Editing an antibody Fv against a bacterial HPr protein

The starting design is an antibody Fv modelled against an HPr family phosphocarrier protein from a Planctomycetota bacterium. All structures and outcomes here are computed, not measured, and real binding may differ.

Target: MEVERTVTVSNKYGLHARASTVLVKTATQYESDVRLGREGGDDFVDAKSILGIMSMGAECGANLCLKAEGADATDALDAISDLFKRKFDEE

Starting design, numbered sequentially along each chain: VH: QVQLVQSGAELKKPGSSVKVSCKASGYNLKFSIINWVKQAPGQGLEWIGRIDFRNGDTHYNQDFKDKATLTVDKSTNTAYMELSSLRSEDTAVYYCARLDKLALADWGQGTLVTVSS VL: DIQMTQSPSTLSASVGDRVTITCKASENVDILLSWYQQKPGKAPKLLIYGADDLQTGVPSRFSGSGSGTDFTLTISSLQPDDFATYYCGQINLKGMTFGQGTKVEVK

Predicted starting complex, target first:
Amino acid sequence: MEVERTVTVSNKYGLHARASTVLVKTATQYESDVRLGREGGDDFVDAKSILGIMSMGAECGANLCLKAEGADATDALDAISDLFKRKFDEE
Amino acid sequence: QVQLVQSGAELKKPGSSVKVSCKASGYNLKFSIINWVKQAPGQGLEWIGRIDFRNGDTHYNQDFKDKATLTVDKSTNTAYMELSSLRSEDTAVYYCARLDKLALADWGQGTLVTVSS
Amino acid sequence: DIQMTQSPSTLSASVGDRVTITCKASENVDILLSWYQQKPGKAPKLLIYGADDLQTGVPSRFSGSGSGTDFTLTISSLQPDDFATYYCGQINLKGMTFGQGTKVEVK
Repeated sequence: MEVERTVTVSNKYGLHARASTVLVKTATQYESDVRLGREGGDDFVDAKSILGIMSMGAECGANLCLKAEGADATDALDAISDLFKRKFDEE
Repeated sequence: QVQLVQSGAELKKPGSSVKVSCKASGYNLKFSIINWVKQAPGQGLEWIGRIDFRNGDTHYNQDFKDKATLTVDKSTNTAYMELSSLRSEDTAVYYCARLDKLALADWGQGTLVTVSS
Repeated sequence: DIQMTQSPSTLSASVGDRVTITCKASENVDILLSWYQQKPGKAPKLLIYGADDLQTGVPSRFSGSGSGTDFTLTISSLQPDDFATYYCGQINLKGMTFGQGTKVEVK
């Protein structure tokens, strides 16, 4: 069953290399598939892949949709949503 | 565990082309990024390029942009690399590898391409 | 392009030795640095990703450290299975580059 959430990029530099790396490391702790895309868009990247996330180039202020499917999908999205709320510990 | 299976060894003449396949077993490459790596005999690893299975987007090492063409076939879950205008210096083992997390975690077994007259 | 320089190119060691291999990047690569092991006739095998994270199934005697431009792979107590060639590699949006390799061979 697929779970989804909306998050907002609120850290100053957006999903640059460091923030993207933290996101990947968090997502890979979960068995579920996790995908990331722009809100309202239909193009999603693998949240467990550093290049997919960095290529999105999501800037501060961007609204993103998280999708997860698997047994721990809710836990995965809770953890990732928390990263966005904490601004990836950058501020 | 992802297993990437590449097509078999090729013996080619100069000036011809070759197409190497890379197919995942037990895993859908739909969101995967497949990288290709060259290793000439006795040499190190040289990155050729990558292709995003999702949308077909490619990035190439500048040294290979006129040599290699990367494609995917979603219906067969297979990535391809075509090498054109083969020369003796193209003799090498060619690997496909899947990007996972921050690195190339899953590698194909390699395909030896030998170019000789 | 980012250049990756490994030291040493060849290293002679005995079982039980502590082995240290270094990798220097020509530009800041943050922690997007990985280490691979390759044995003759085999594909490379990922050991370390993210500079210091151990890939699943890799023995704990392998460790990585560093960030930015200077990185180290350490084998705390060399085993017979560890005689191989080791490569560092970096990844960014433009592509990947690998170090030239370090061959660890029997003393």

Heavy-chain Ile33, Arg50 and Leu99 and light-chain Ile91 surround target Leu51. The third heavy-chain loop pairs with the target's backbone through Lys101 and lays Leu102 against its helices. Two salt bridges add to this, joining heavy-chain Arg54 to target Asp43 and light-chain Asp53 to target Lys25. Each design below is made from the best so far, the incumbent, and compared with it.

The first design changes heavy-chain Phe31, which rests on target Arg35, to Tyr, and heavy-chain Asp100, which grazes target Lys48, to Tyr. The modelled interaction gets stronger, and both edits are kept. Tyr31 stays on Arg35, while Tyr100 lies against Lys48. A ring may suit the lysine's hydrocarbon stem, though either edit could be responsible.

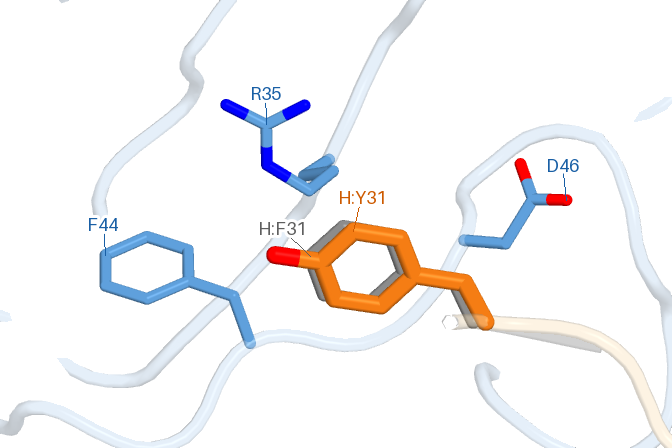
Heavy-chain Phe31 (gray) to Tyr (orange), with target Arg35, Phe44 and Asp46 in blue. Each close-up shows one of several predicted models, with close polar atoms joined by dashes; the description keeps to bonds found in a majority of the models.

Next come heavy-chain Tyr31 to Ser, at target Arg35, and light-chain Asp53 to Ile, at the salt bridge with target Lys25. The predicted loss is large. Ser31 only brushes target Asp46, Ile53 meets Lys25 without pairing its charge, and heavy-chain Tyr100 leaves target Lys48. Losing the ring and the bridge may both matter.

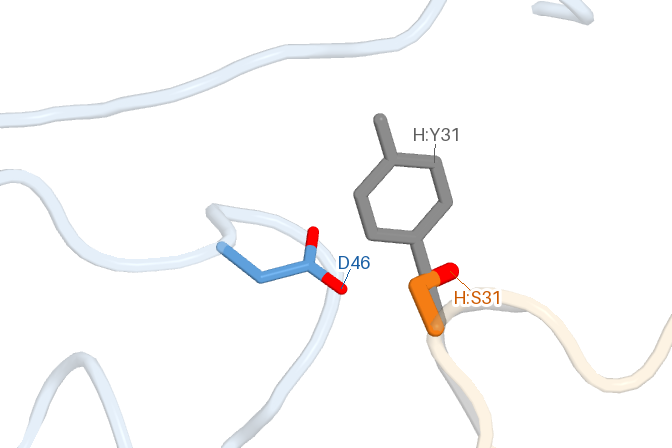
Heavy-chain Tyr31 to Ser near target Asp46, with the old binder laid onto the new pose.

Light-chain Ile31 sits on target Thr21, and its neighbour Leu32 skims target Ala17, Thr21, Ile50 and Met54. Changing Ile31 to Tyr and Leu32 to Gln is predicted to be very damaging. Gln32 hydrogen-bonds to Thr21, and heavy-chain Leu102 and light-chain Asp52 pick up target Lys25, but Tyr31 finds no lasting partner. The new contacts apparently cannot replace the nonpolar fit.

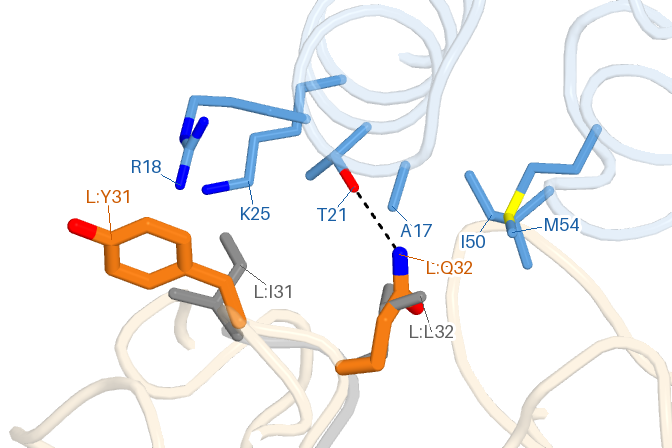
Light-chain Ile31 to Tyr and Leu32 to Gln, with target Ala17, Thr21, Ile50 and Met54.

Heavy-chain Arg54 pairs with target Asp43 and bonds to the Phe44 backbone, while heavy-chain Tyr100 covers target Lys48. With Arg54 to Glu and Tyr100 to Phe, the modelled interaction gets much weaker. No reliable placement emerges, so contacts cannot be read, although repulsion between Glu54 and Asp43 is plausible.

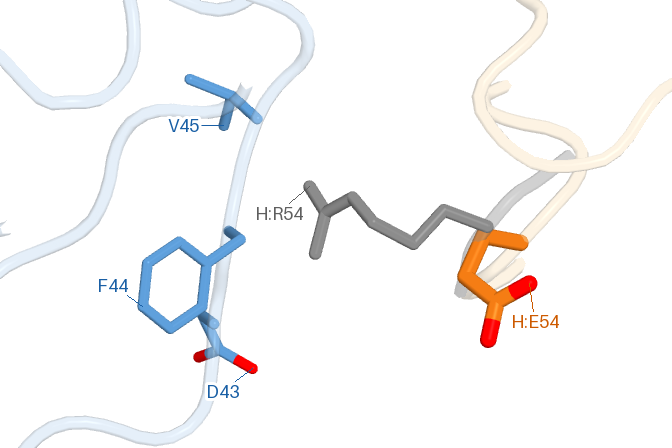
Heavy-chain Arg54 to Glu, with target Asp43, Phe44 and Val45.

Light-chain Asp52 has no persistent target contact in the incumbent. Asp52 to Leu is predicted to be neutral, and the incumbent stands. Leucine finds no partner either, which probably explains the indifference.

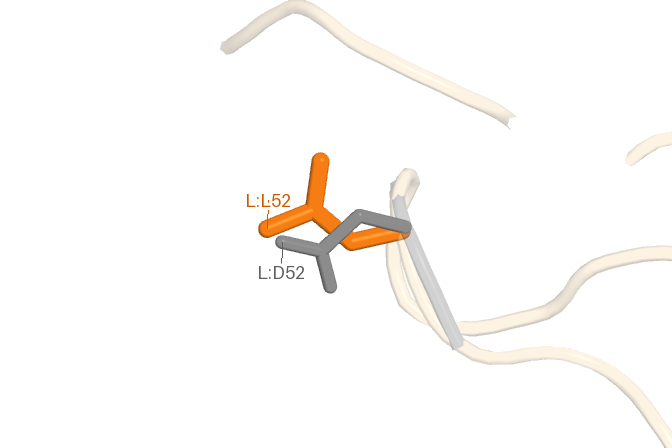
Light-chain Asp52 to Leu, with no target residue near enough to draw.

Heavy-chain Lys101 touches target Thr28 and makes backbone hydrogen bonds with Lys48 and Ile50, while light-chain Leu93 covers target Met54 and Ser55. Lys101 to Tyr with Leu93 to Ala is predicted to be strongly deleterious. Tyr101 retains those contacts and also leans on Lys48, but Ala93 scarcely reaches target Leu51 and Met54. That suggests lost leucine packing, without clearing the tyrosine.

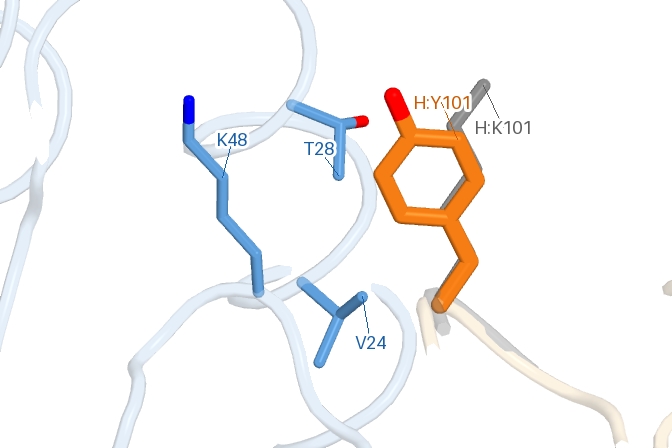
Heavy-chain Lys101 to Tyr, with target Val24, Thr28 and Lys48.

Heavy-chain Tyr31 to Glu alters only the residue resting on target Arg35. It is predicted to be very harmful. Glu31 lies near target Asp33 and Asp46, whose repulsion probably outweighs any attraction to the arginine. Heavy-chain Arg54 also loses its salt bridge, and heavy-chain Tyr100 and Lys101 lose their respective packing and backbone bond with target Lys48.

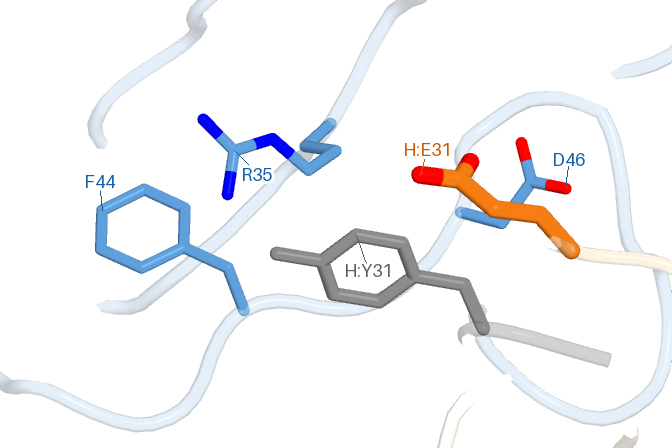
Heavy-chain Tyr31 to Glu, with target Arg35, Phe44 and Asp46.

Another design combines heavy-chain Tyr31 to Trp, at target Arg35, with light-chain Ile91 to Thr, at target Leu51. The modelled interaction gets weaker. Trp31 covers target Arg35 and Asp46, and light-chain Leu32 gains target Met54, but Thr91 hardly reaches Leu51. Thinner nonpolar cover there is a likely cost, though the larger ring may contribute.

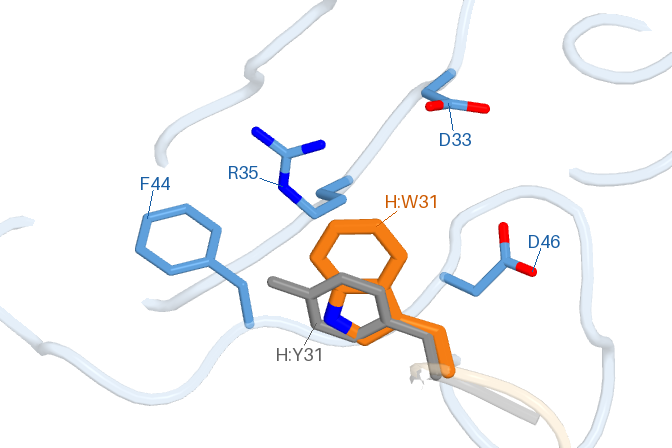
Heavy-chain Tyr31 to Trp, with target Asp33, Arg35, Phe44 and Asp46.

Heavy-chain Lys101 bonds to the target backbone, and the adjacent Leu102 nestles among target Thr21, Val24 and Ile50. Lys101 to Pro with Leu102 to His brings a large predicted loss. Pro101 touches target Val24 and Thr28 but loses the backbone bonds, and His102 gives up Thr21. Proline has no amide hydrogen and restricts the backbone, so it probably suits this pairing poorly.

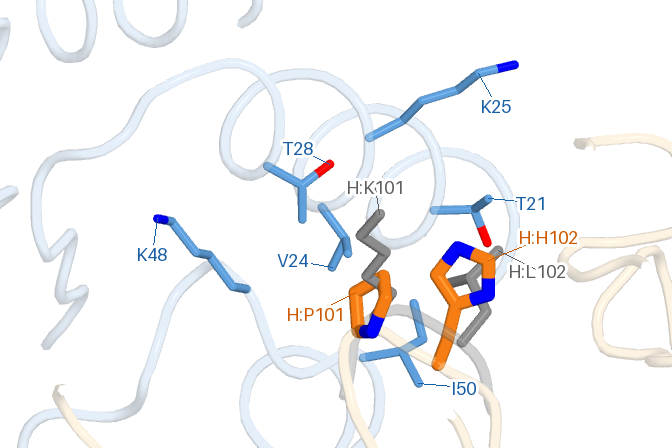
Heavy-chain Lys101 to Pro and Leu102 to His, with target Thr21, Val24, Thr28, Lys48 and Ile50.

Light-chain Asp30 just grazes target Arg18. Asp30 to Asn is predicted to be harmless but no improvement, and is not kept. Asn30 holds no steady contact, suggesting that the original charge contributes little.

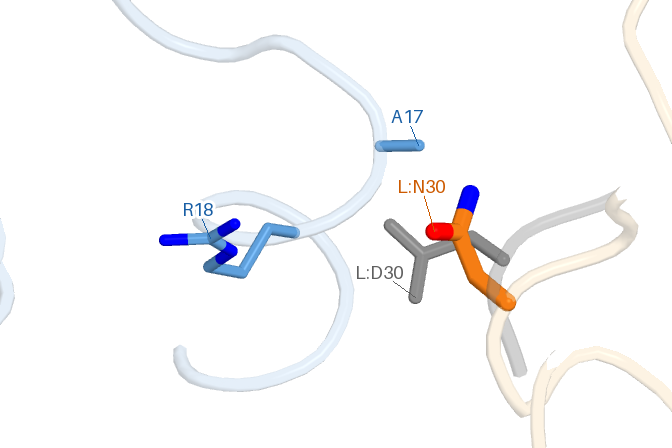
Light-chain Asp30 to Asn, with target Ala17 and Arg18.

Heavy-chain Leu99 lies against target Ile50 and Leu51 in the incumbent. Leu99 to Val is predicted to be beneficial and is carried forward. Val99 keeps only Leu51, while light-chain Leu32 gains target Met54. The shorter side chain may let the surfaces settle, but the contacts do not clearly explain the gain.

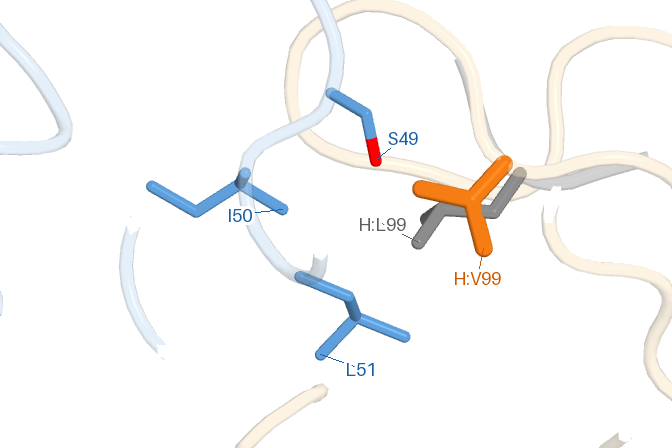
Heavy-chain Leu99 to Val, with target Ser49, Ile50 and Leu51.

Heavy-chain Ile33 touches target Leu51, and heavy-chain Leu102 now spans target Thr21, Val24, Lys25 and Ile50. With Ile33 to Thr and Leu102 to Gln, the modelled interaction gets far weaker. Thr33 keeps Leu51, but Gln102 loses Val24 and Lys25, even as heavy-chain Lys101 picks up Val24. Both edits put polar groups on largely nonpolar surface, which is probably costly.

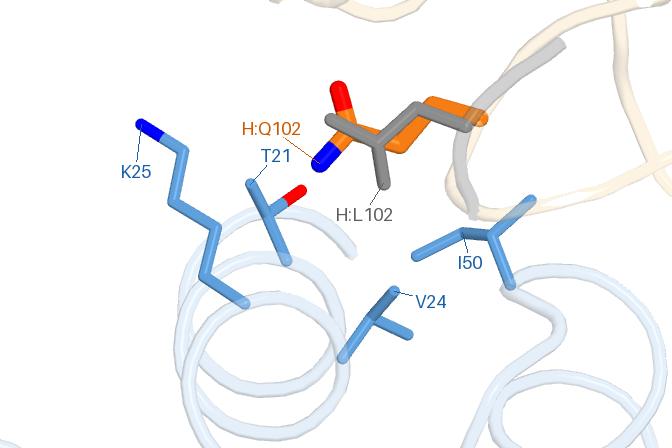
Heavy-chain Leu102 to Gln, with target Thr21, Val24, Lys25 and Ile50.

Heavy-chain Tyr31 now rests on target Arg35 and Phe44, and heavy-chain Arg54 holds target Asp43 and the Phe44 backbone. Tyr31 to Val with Arg54 to Glu is predicted to be highly damaging. Neither replacement keeps a stable contact. Valine is probably too short, and glutamate carries the same charge as Asp43.

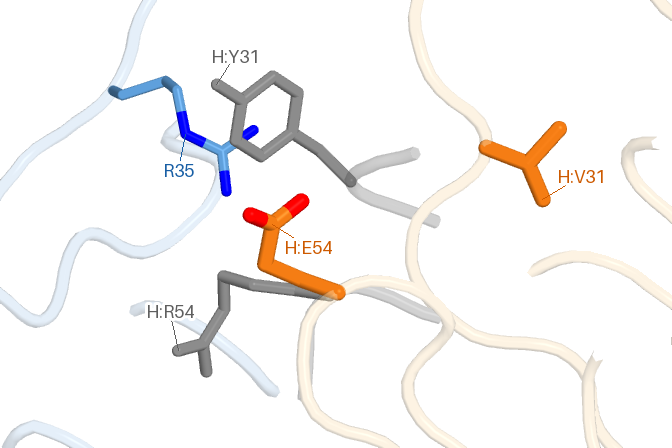
Heavy-chain Tyr31 to Val and Arg54 to Glu near target Arg35, with the old binder laid onto the new pose.

The next design takes heavy-chain Tyr31 to His, at target Arg35 and Phe44, and heavy-chain Tyr100 to Arg, at target Lys48. A large predicted loss follows. His31 keeps its partners and bonds to the Phe44 backbone. Arg100 pairs with target Asp46 but sits near the positive Lys48, and light-chain Leu32 loses target Met54. Repulsion may outweigh the new bonds, though the edits cannot be separated.

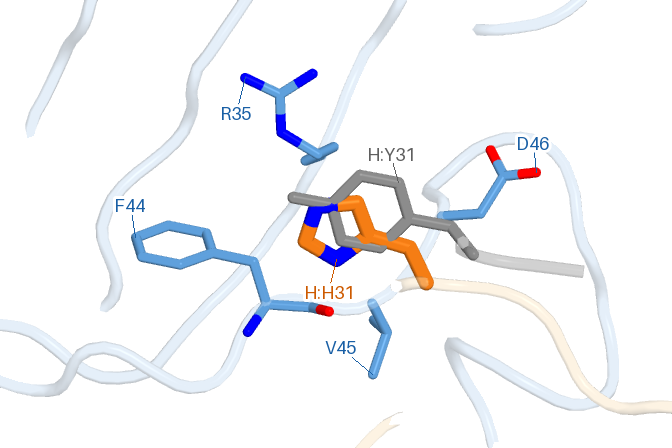
Heavy-chain Tyr31 to His, with target Arg35, Phe44, Val45 and Asp46.

Heavy-chain Val99 touches target Leu51, and light-chain Asp30 brushes target Arg18. Val99 to Asn with Asp30 to Tyr is predicted to be advantageous, and both edits are kept. Asn99 stays on Leu51 and hydrogen-bonds to target Ser49 and the backbone of Ile50 and Leu51. Tyr30 spreads over target Ala17, Arg18 and Thr21, while light-chain Leu32 releases Ile50. The amide may satisfy free backbone groups at the start of a target helix, and the ring adds surface, so either could supply the gain.

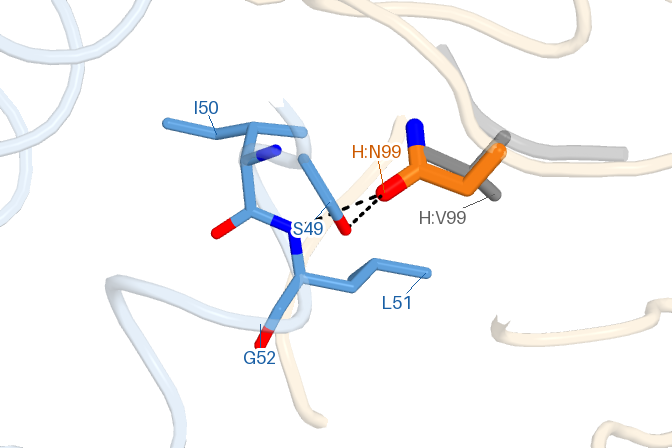
Heavy-chain Val99 to Asn, with target Ser49, Ile50, Leu51 and Gly52.

This design is the best overall, with a confidently modelled interface and a large predicted gain over the start. It carries heavy-chain Phe31 to Tyr, Leu99 to Asn and Asp100 to Tyr, plus light-chain Asp30 to Tyr.

Final design: VH: QVQLVQSGAELKKPGSSVKVSCKASGYNLKYSIINWVKQAPGQGLEWIGRIDFRNGDTHYNQDFKDKATLTVDKSTNTAYMELSSLRSEDTAVYYCARNYKLALADWGQGTLVTVSS VL: DIQMTQSPSTLSASVGDRVTITCKASENVYILLSWYQQKPGKAPKLLIYGADDLQTGVPSRFSGSGSGTDFTLTISSLQPDDFATYYCGQINLKGMTFGQGTKVEVK

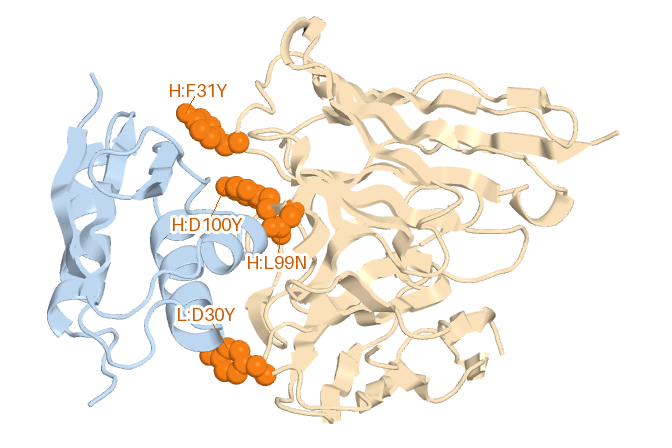
The final complex, with the target pale blue, the binder pale orange and side chains that differ from the start as orange spheres.

Against this target, the predictions favor nonpolar cover for the helices: heavy-chain Ile33 and light-chain Ile91 on target Leu51, heavy-chain Leu102 on target Val24 and Ile50, light-chain Ile31 on target Thr21, and light-chain Leu32 and Leu93 on target Met54. They favor polar groups with well-placed partners, namely heavy-chain Asn99 and the Lys101 backbone along target Lys48 to Leu51, heavy-chain Arg54 at target Asp43, and light-chain Asp53 at target Lys25. Tyrosines suit heavy-chain positions 31 and 100 and light-chain position 30, each lying against a long, basic target side chain.

The clearest thing to avoid is an acid at heavy-chain 31. On the less direct evidence of paired edits, the predictions also disfavor small residues there, an acid at heavy-chain 54, a positive charge at heavy-chain 100, proline at heavy-chain 101, and smaller or more polar replacements for that nonpolar cover.